# Reading a Nanobody Interface on a DUF2283 Domain Protein

The target is a DUF2283 domain-containing protein from Methanobacteriaceae, and the binder is a nanobody. The site poses a mixed chemical problem. Greasy target residues (L90, P101, V103) lie among acids (E75, D77, D97, E98, D105), with two lysines, K88 and K118, close by. A binder has to cover the greasy part without stranding charge or losing polar partners.

Every effect on binding described here comes from a computational score of the interface, not from an experiment, and the structures are modelled too. Both chains are numbered sequentially.

Target sequence: MTITNSIEWEYDINGDSMFINEMEPYEYKESIEITDDIILDLDVNNKVVALEILDVSEVFGIEKKYIEQYLESIEADIITTDKLISIKALFTFSLDDESVPKVLDETTENDMGLLIPKTHLTTPAYAK

Starting nanobody: EVQLVESGGGLVQPGGSLRLSCAASDYISDIFYMGWYRQAPGKGREFVAAINSYGSTFYADSVKGRFTISRDNSKNTVYLQMNSLRAEDTAVYYCAAVPYDVYGGFYWGQGTQVTVSS

In silico complex, binder last:
Amino acid sequence: MTITNSIEWEYDINGDSMFINEMEPYEYKESIEITDDIILDLDVNNKVVALEILDVSEVFGIEKKYIEQYLESIEADIITTDKLISIKALFTFSLDDESVPKVLDETTENDMGLLIPKTHLTTPAYAK
Amino acid sequence: EVQLVESGGGLVQPGGSLRLSCAASDYISDIFYMGWYRQAPGKGREFVAAINSYGSTFYADSVKGRFTISRDNSKNTVYLQMNSLRAEDTAVYYCAAVPYDVYGGFYWGQGTQVTVSS
Repeated sequence: MTITNSIEWEYDINGDSMFINEMEPYEYKESIEITDDIILDLDVNNKVVALEILDVSEVFGIEKKYIEQYLESIEADIITTDKLISIKALFTFSLDDESVPKVLDETTENDMGLLIPKTHLTTPAYAK
Repeated sequence: EVQLVESGGGLVQPGGSLRLSCAASDYISDIFYMGWYRQAPGKGREFVAAINSYGSTFYADSVKGRFTISRDNSKNTVYLQMNSLRAEDTAVYYCAAVPYDVYGGFYWGQGTQVTVSS
């Protein structure tokens, strides 16, 4: 079964980091480092409630001053087995009137055997 | 391991049409991201079009309005309908995919040649 969460995000240009979190209130429990630059936050029920990205400009190959301005949407799926945790994410940027997809696909070991529900994170549909 | 098989390339006159196909191997239950890239002689590989598992489509400005990407929901197959072809569309077209599983990876096909010539 897949849990779907609407998310919001904030880019810190000084730190070159992005914090992406569930819009509903949650009780933080712990974090899982997928890579040095990609971190998942879990709540007390092992639900994925946030995604942290470091060195964002290097991760996407986009100058810092354009990241917040041009990011249109985020979609991410977290899937797990008893041995692996994977994140697949699609960040869509509007560059020169072109929607440019940036894909993240990273996997790490599930060393602690966490039971993490299959999770879909998405920026909400916006009012027009 | 994902295997991608492209087909549908060929020689066509300017203004003509071609339809490219890319099928992923039977071992994949779903594809998170699948798209088309192209490489003309002496140039780098460039993005053409893509579709994600939620049905959203993306196009390079140079092909908007002429090319349409679509996905067959009963197969792990995507199509690129190329209309109003121009000489500058001449390239090797590559299919790329990210499978929807924990083993991951960005996978490439072998490429199919599209030549637009009078």

The starting design is the first parent. A swap that improves on the parent is carried forward; otherwise the parent stays.

## Y33→F / N52→S

In the parent, Y33 (CDR1) packs against the target's L90, P101 and V103, while N52 (CDR2) hydrogen-bonds to E75 and packs on L90. What happens when both change?

Prediction: the design is expected to be a stronger binder, and becomes the parent. F33 keeps all three greasy contacts, while S52 only grazes L90 and the bond to E75 goes. Binder Y54 now packs on E75 and L90. Perhaps the less polar F33 suits its greasy neighbors, but the two swaps are not separated.

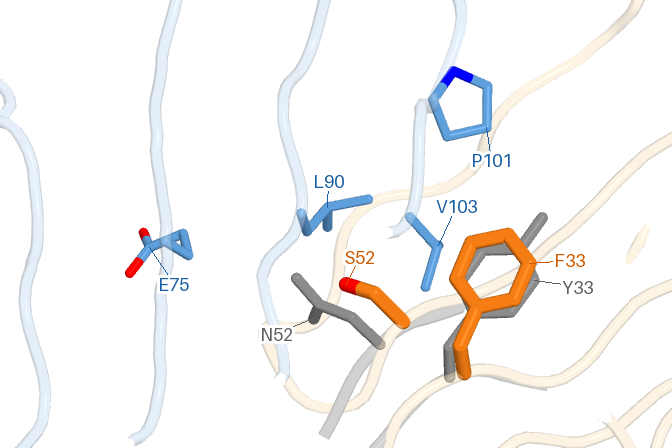
Close-up of Y33→F / N52→S, with old side chains gray, new ones orange, and target residues E75, L90, P101 and V103 blue. Throughout, dashed lines are the polar contacts of just the one model drawn; the text goes by what most predictions agree on, which may be fewer bonds.

## F32→R / V98→D

F32 (CDR1) packs on the target's K88, A89 and V103, and V98 (CDR3) packs on D105. Can charged residues replace both?

Prediction: binding is much weaker, so the parent stays. The model no longer settles on a reliable placement, so new contacts can't be read. A likely reason is charge: R32 would sit near the target's K88, and D98 near its D105, like facing like in each case.

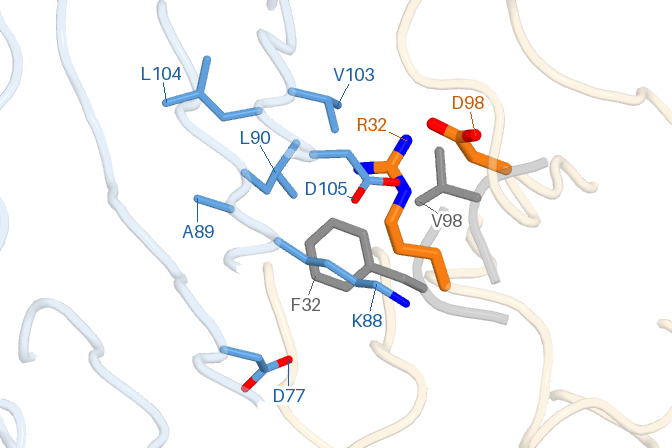
Close-up of F32→R / V98→D, with target residues D77, K88, A89, L90, V103, L104 and D105.

## G104→K

G104 (CDR3) only brushes the target's K88, D105 and T107. Does a long, positive side chain help here?

Prediction: this design ranks far worse, and the parent is kept. K104 finds no lasting target contact, and nearby the packing of V98 on D105 and the backbone hydrogen bond from D101 to K88 both disappear. The added bulk may disturb the loop.

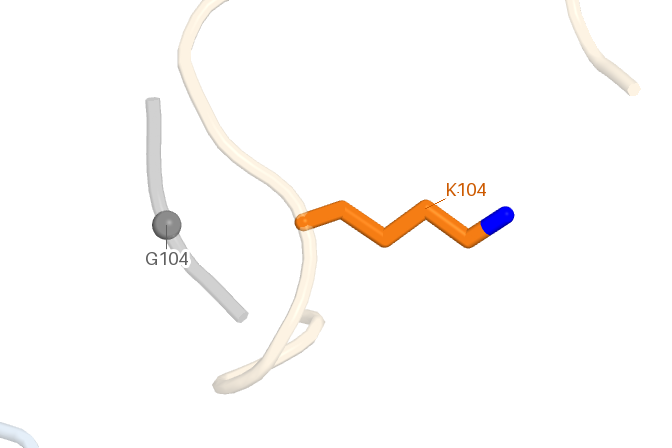
Close-up of G104→K, the old binder laid onto the new pose, with no target residue near enough to draw.

## V102→S / G104→F

V102 (CDR3) packs on the target's I79, T81, L84 and S86, and its backbone hydrogen-bonds to T107. G104 makes only glancing contacts. What if the greasy side chain moves from one position to the other?

Prediction: affinity is expected to be about unchanged, and the parent stays. S102 keeps only a backbone hydrogen bond, now to K88, and F104 gains no steady contact. Y103 adds packing on S86 and T107, which may offset part of the loss.

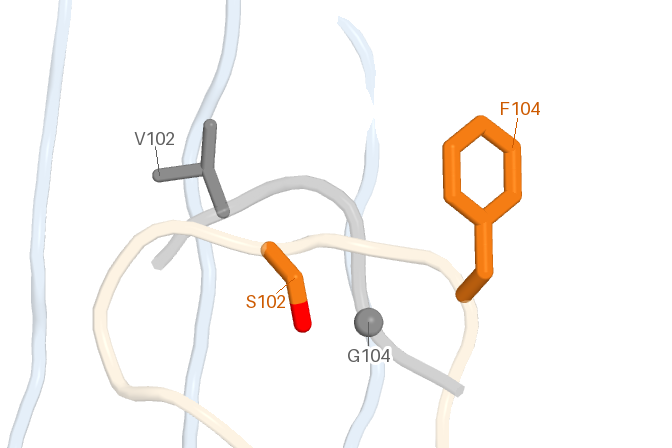
Close-up of V102→S / G104→F, the old binder laid onto the new pose, with no target residue near enough to draw.

## F58→L / G105→R

F58 (CDR2) packs on the target's L90, T92, S99 and P101. The backbone of G105 (CDR3) hydrogen-bonds to the target's D105. Would a smaller greasy residue and a new positive charge serve better?

Prediction: a large loss in affinity, so neither swap is kept. No dependable placement emerges, and the pair alone can't show which swap is to blame. The bulk of R105 may crowd a spot where glycine fits.

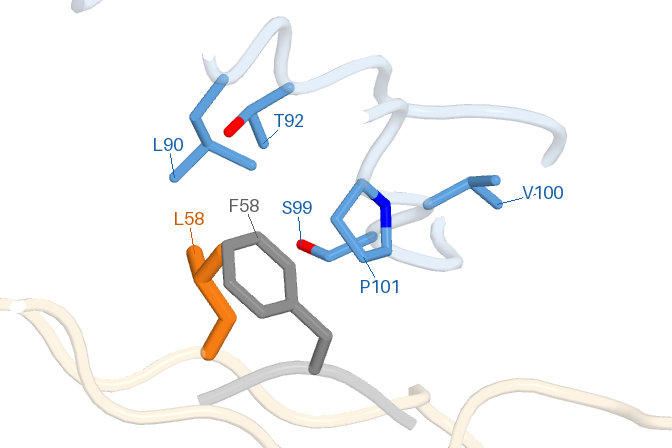
Close-up of F58→L, with target residues L90, T92, S99, V100 and P101.

## F58→L / Y100→D

F58 has the same contacts as before. Y100 (CDR3) hydrogen-bonds to the target's D77 and packs on D77 and I79. How does F58→L fare with this different partner?

Prediction: the design ranks better than the parent and replaces it. L58 still packs on T92, S99 and P101. D100 lies near D77, a like charge, but forms a salt bridge with K118, a plausible source of gain. The credit remains shared, though F58→L is evidently tolerable in this pairing.

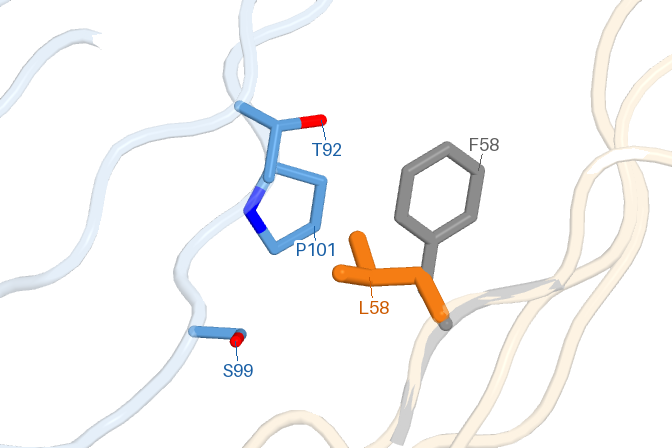
Close-up of F58→L, the old binder laid onto the new pose, with target residues T92, S99 and P101.

## S53→G

S53 (CDR2) just grazes the target's D77. Does removing its side chain matter?

Prediction: binding is stronger, and G53 joins the parent. The new residue has no steady target contact, so the contacts don't explain the gain.

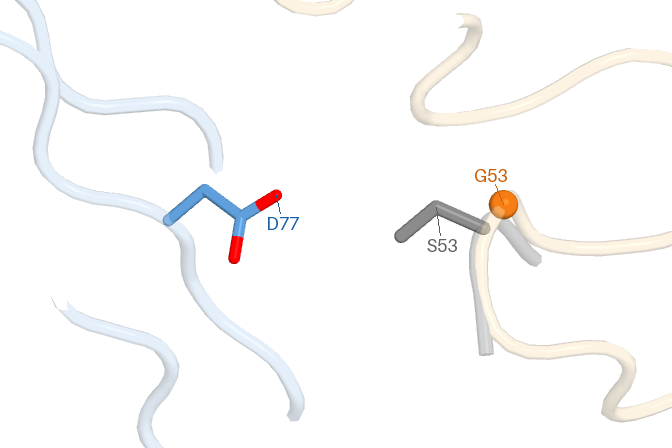
Close-up of S53→G, with target residue D77.

## T57→I

T57 (CDR2) has no steady contact with the target. Does a greasier side chain find one?

Prediction: affinity is expected to hold level, and the parent stays. I57 finds no steady contact either, which fits the flat result.

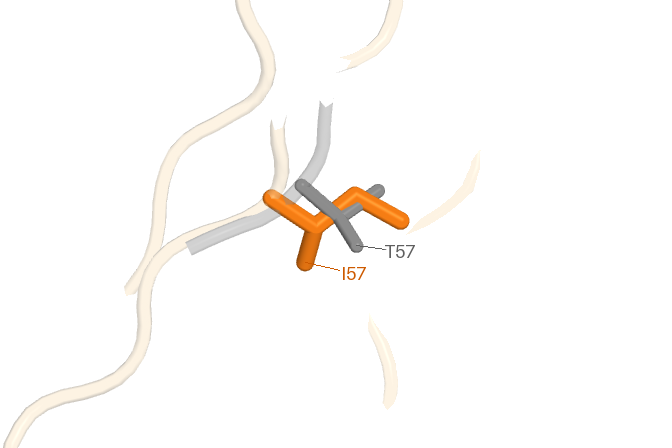
Close-up of T57→I, with no target residue near enough to draw.

## T57→I / G104→K

T57 touches nothing steadily, and G104 skims the target's K88 and D105. G104→K returns, now in a changed parent. Is its effect the same?

Prediction: the design is expected to bind about as well as the parent, which is kept. K104 makes a backbone hydrogen bond to K88, as does P99, while L58 loses its packing on T92 and D100 its packing on I79. These gains and losses may roughly cancel. Why the lysine is better tolerated here than before is unclear.

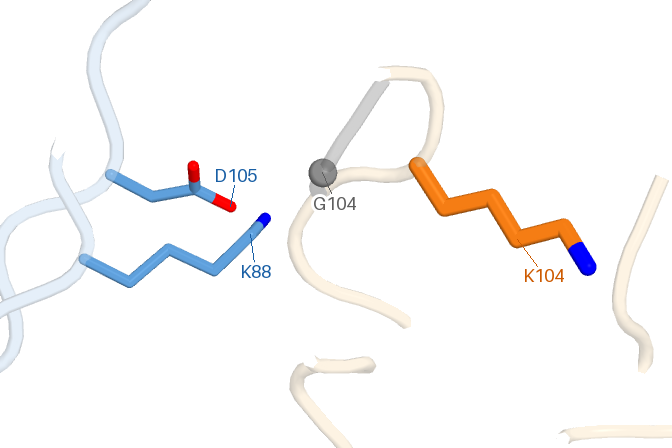
Close-up of G104→K, with target residues K88 and D105.

## D30→Y / G104→D

D30 (CDR1) lightly touches the target's K118, and G104 lightly touches K88 and D105. What follows from removing one acid and adding another?

Prediction: this is expected to be a weaker binder, so the parent stays. Y30 still only skims K118, and D104 only skims D105. An acid beside the target's own acid is a plausible cost, though D30→Y may contribute.

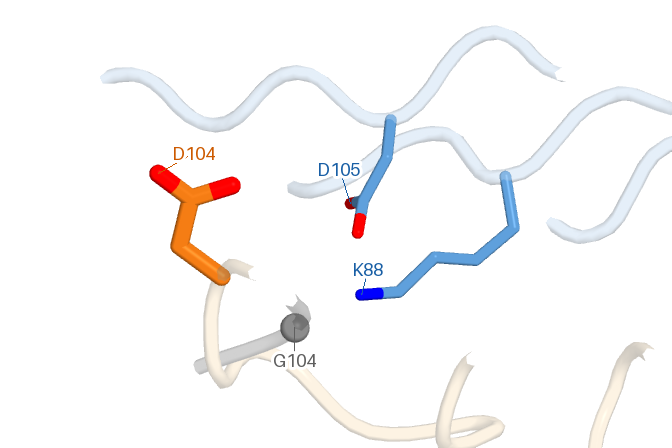
Close-up of G104→D, with target residues K88 and D105.

## G105→K

The backbone of binder G105 hydrogen-bonds to the target's D105. Can a lysine add attraction to that acid?

Prediction: the swap is expected to reduce affinity, and glycine is retained. K105 merely skims the target's D105 and the backbone bond is gone. F33 also loses its packing on P101. Opposite charge doesn't seem to repay the cost of a larger side chain.

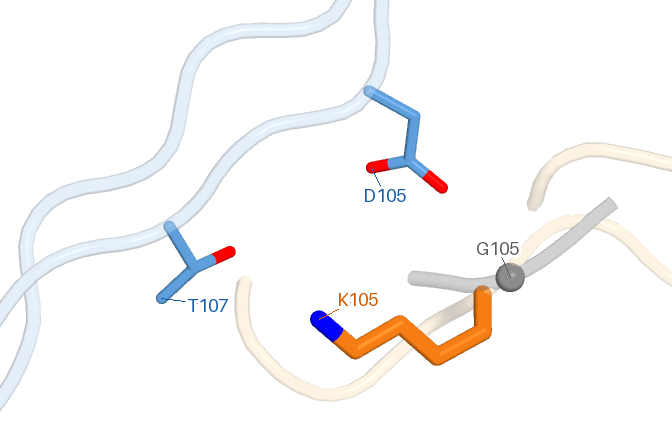
Close-up of G105→K, with target residues D105 and T107.

## F33→V

F33 packs on the target's L90, P101 and V103. Is a smaller greasy residue enough?

Prediction: little or no change, so F33 stays. V33 barely reaches L90, and Y103 and F106 lose some packing as well. The contacts would suggest a loss, so they don't explain the level result.

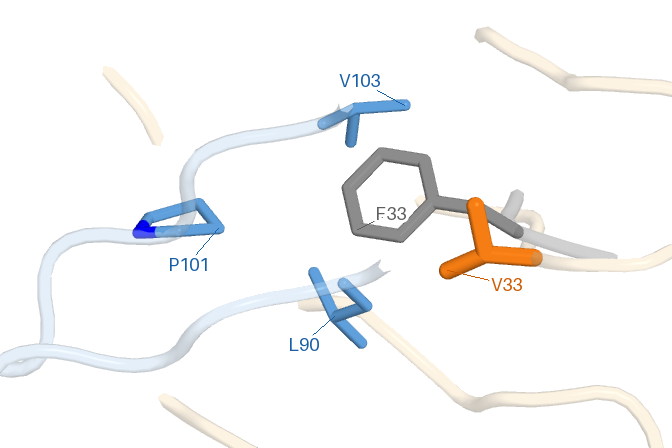
Close-up of F33→V, with target residues L90, P101 and V103.

## S56→R / G105→L

S56 (CDR2) hydrogen-bonds to the target's E75, and G105 holds its backbone bond to D105. Does a positive charge at one position and a greasy side chain at the other improve matters?

Prediction: the design ranks worse, and the parent is unchanged. R56 gains a salt bridge with E75 and a hydrogen bond to S73, yet L105 only grazes D105, without the backbone bond. As with G105→K, bulk at 105 is a likely cause, but S56→R isn't tested alone.

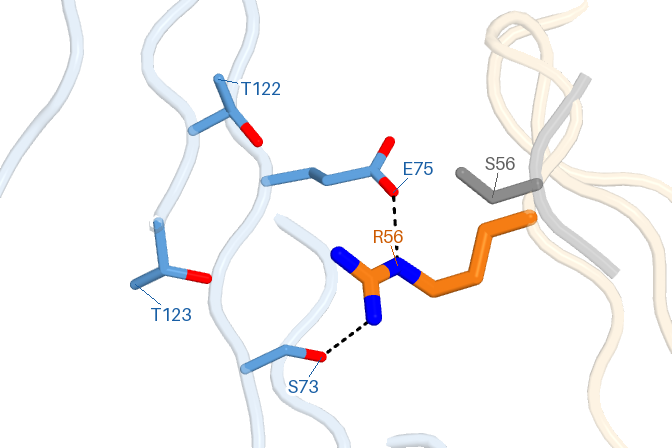
Close-up of S56→R, with target residues S73, E75, T122 and T123.

## F32→R / F33→D

F32 now packs on the target's A76, D77, K88, A89 and L90, and F33 on L90, P101 and V103. What if both aromatics become charged?

Prediction: binding is far weaker, and both phenylalanines stay. The model gives no trustworthy placement. Charged side chains probably suit this greasy surface poorly.

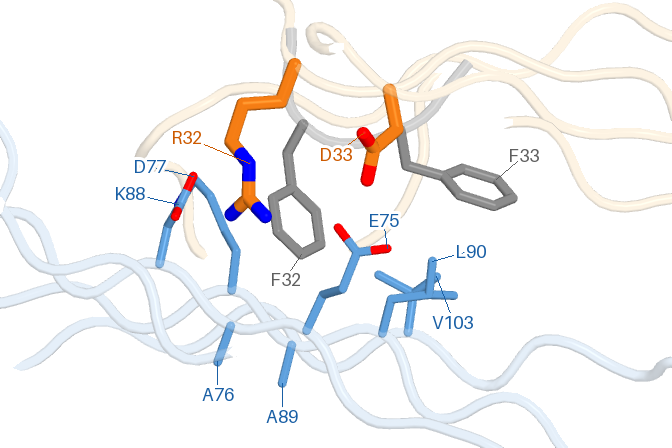
Close-up of F32→R / F33→D, the variant laid onto the earlier design's pose, with target residues E75, A76, D77, K88, A89, L90 and V103.

## Y54→H / D100→E

Y54 (CDR2) hydrogen-bonds to the target's D77 and packs on D77 and H120. D100 pairs with K118. Can close chemical relatives do the same work?

Prediction: affinity is expected to stay about level, and the parent is kept. H54 hydrogen-bonds to both D77 and H120, and E100 keeps the salt bridge with K118. Preserved polar contacts and charge fit the result.

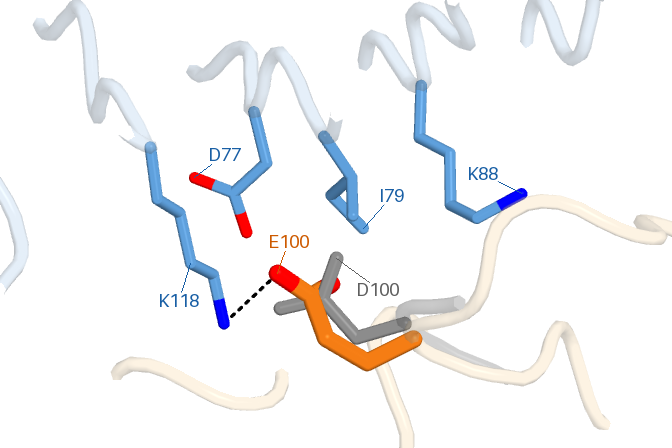
Close-up of D100→E, with target residues D77, I79, K88 and K118.

## F32→Y

F32 packs on the target's A76, D77, K88, A89 and L90. What does adding a single hydroxyl do?

Prediction: a large loss, so F32 remains. Y32 even gains hydrogen bonds to the backbone of E75 and L90, and loses only its packing on A76. The contacts don't account for so big a drop; the added polarity may be unwelcome here.

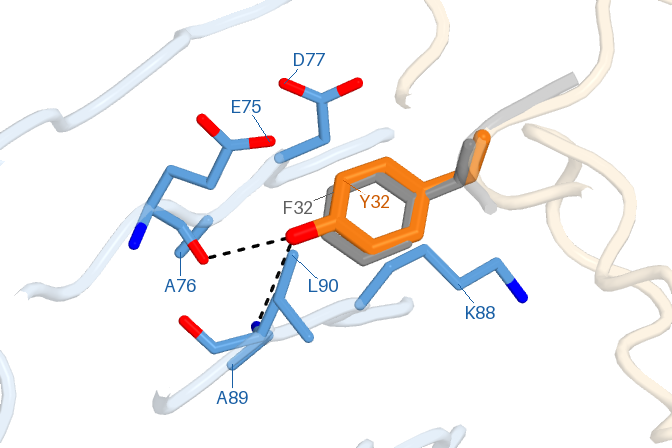
Close-up of F32→Y, with target residues E75, A76, D77, K88, A89 and L90.

## Y54→F / L58→Y

Y54 hydrogen-bonds to the target's D77 and packs on D77 and H120, while L58 packs on T92, S99 and P101. What if the hydroxyl leaves one position and appears at the other?

Prediction: the design is expected to be a weaker binder, and the parent stays. F54 packs only on H120. Y58 hydrogen-bonds to E75 and packs on L90 and T92, but leaves S99 and P101. Losing the polar link to D77 may hurt, though the swaps are not separated.

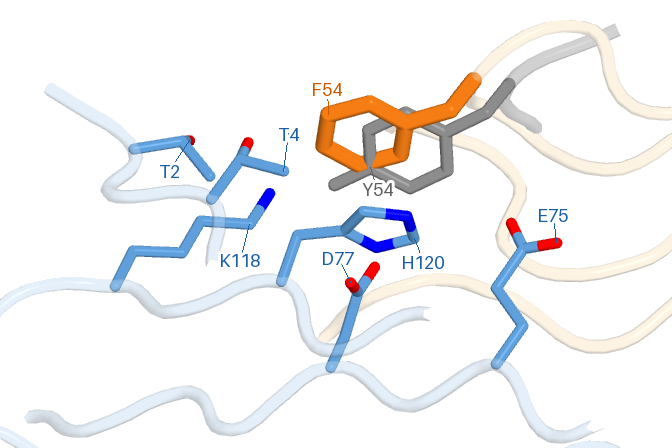
Close-up of Y54→F, with target residues T2, T4, E75, D77, K118 and H120.

## F32→Y / Y54→F

F32 and Y54 have the contacts already described. Does pairing their swaps rescue either one?

Prediction: this design ranks far worse, and the parent holds. No reliable placement appears. The result matches the large drop for F32→Y alone, so that swap is a likely contributor.

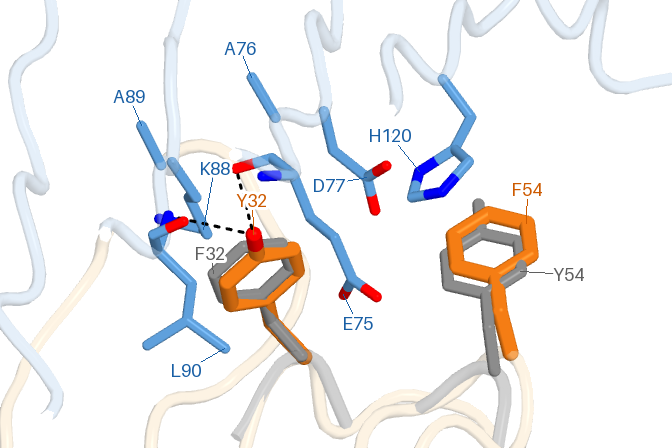
Close-up of F32→Y / Y54→F, with target residues E75, A76, D77, K88, A89, L90 and H120.

## The best design

The best design carries Y33→F, N52→S, S53→G, F58→L and Y100→D, and is predicted to bind far more strongly than the starting nanobody.

Final nanobody: EVQLVESGGGLVQPGGSLRLSCAASDYISDIFFMGWYRQAPGKGREFVAAISGYGSTLYADSVKGRFTISRDNSKNTVYLQMNSLRAEDTAVYYCAAVPDDVYGGFYWGQGTQVTVSS

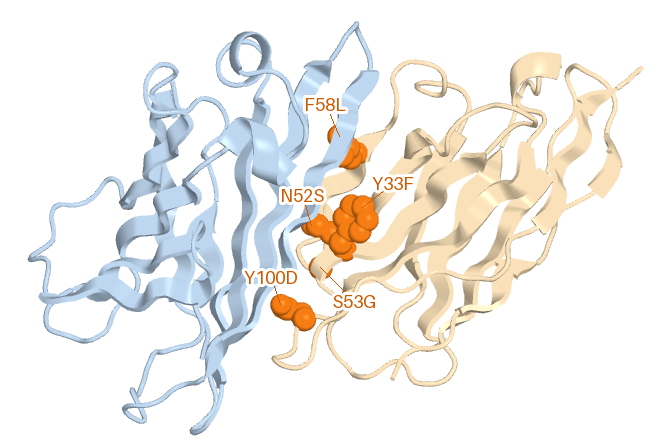
The whole final complex, target pale blue and binder pale orange, with side chains that differ from the start as orange spheres.

## What this target wants from a binder

The predictions favor an unadorned aromatic at binder position 32, against the target's A76, D77, K88, A89 and L90. Even tyrosine costs much there, and both designs with arginine fare badly. Position 33 favors a greasy side chain toward L90, P101 and V103; valine holds level with phenylalanine, and aspartate appears only in a failed pair.

At 58, leucine works well beside D100, covering T92, S99 and P101. At 100, an acid that can pair with K118 looks useful, and glutamate seems able to stand in for aspartate. Position 54 appears to favor a side chain that can hydrogen-bond to D77, such as tyrosine or histidine, though its swaps were only tried in pairs.

Glycine is the safest choice at 105: lysine alone is worse, and the arginine and leucine pairs also lose. At 104, no replacement improves on glycine, and lysine's effect varies with the parent. Glycine at 53 is favored without a clear contact reason, and 57 seems indifferent to isoleucine. Above all, the predictions advise against charge at 32 and bulk at 105, and show that an added hydrogen bond does not guarantee a gain.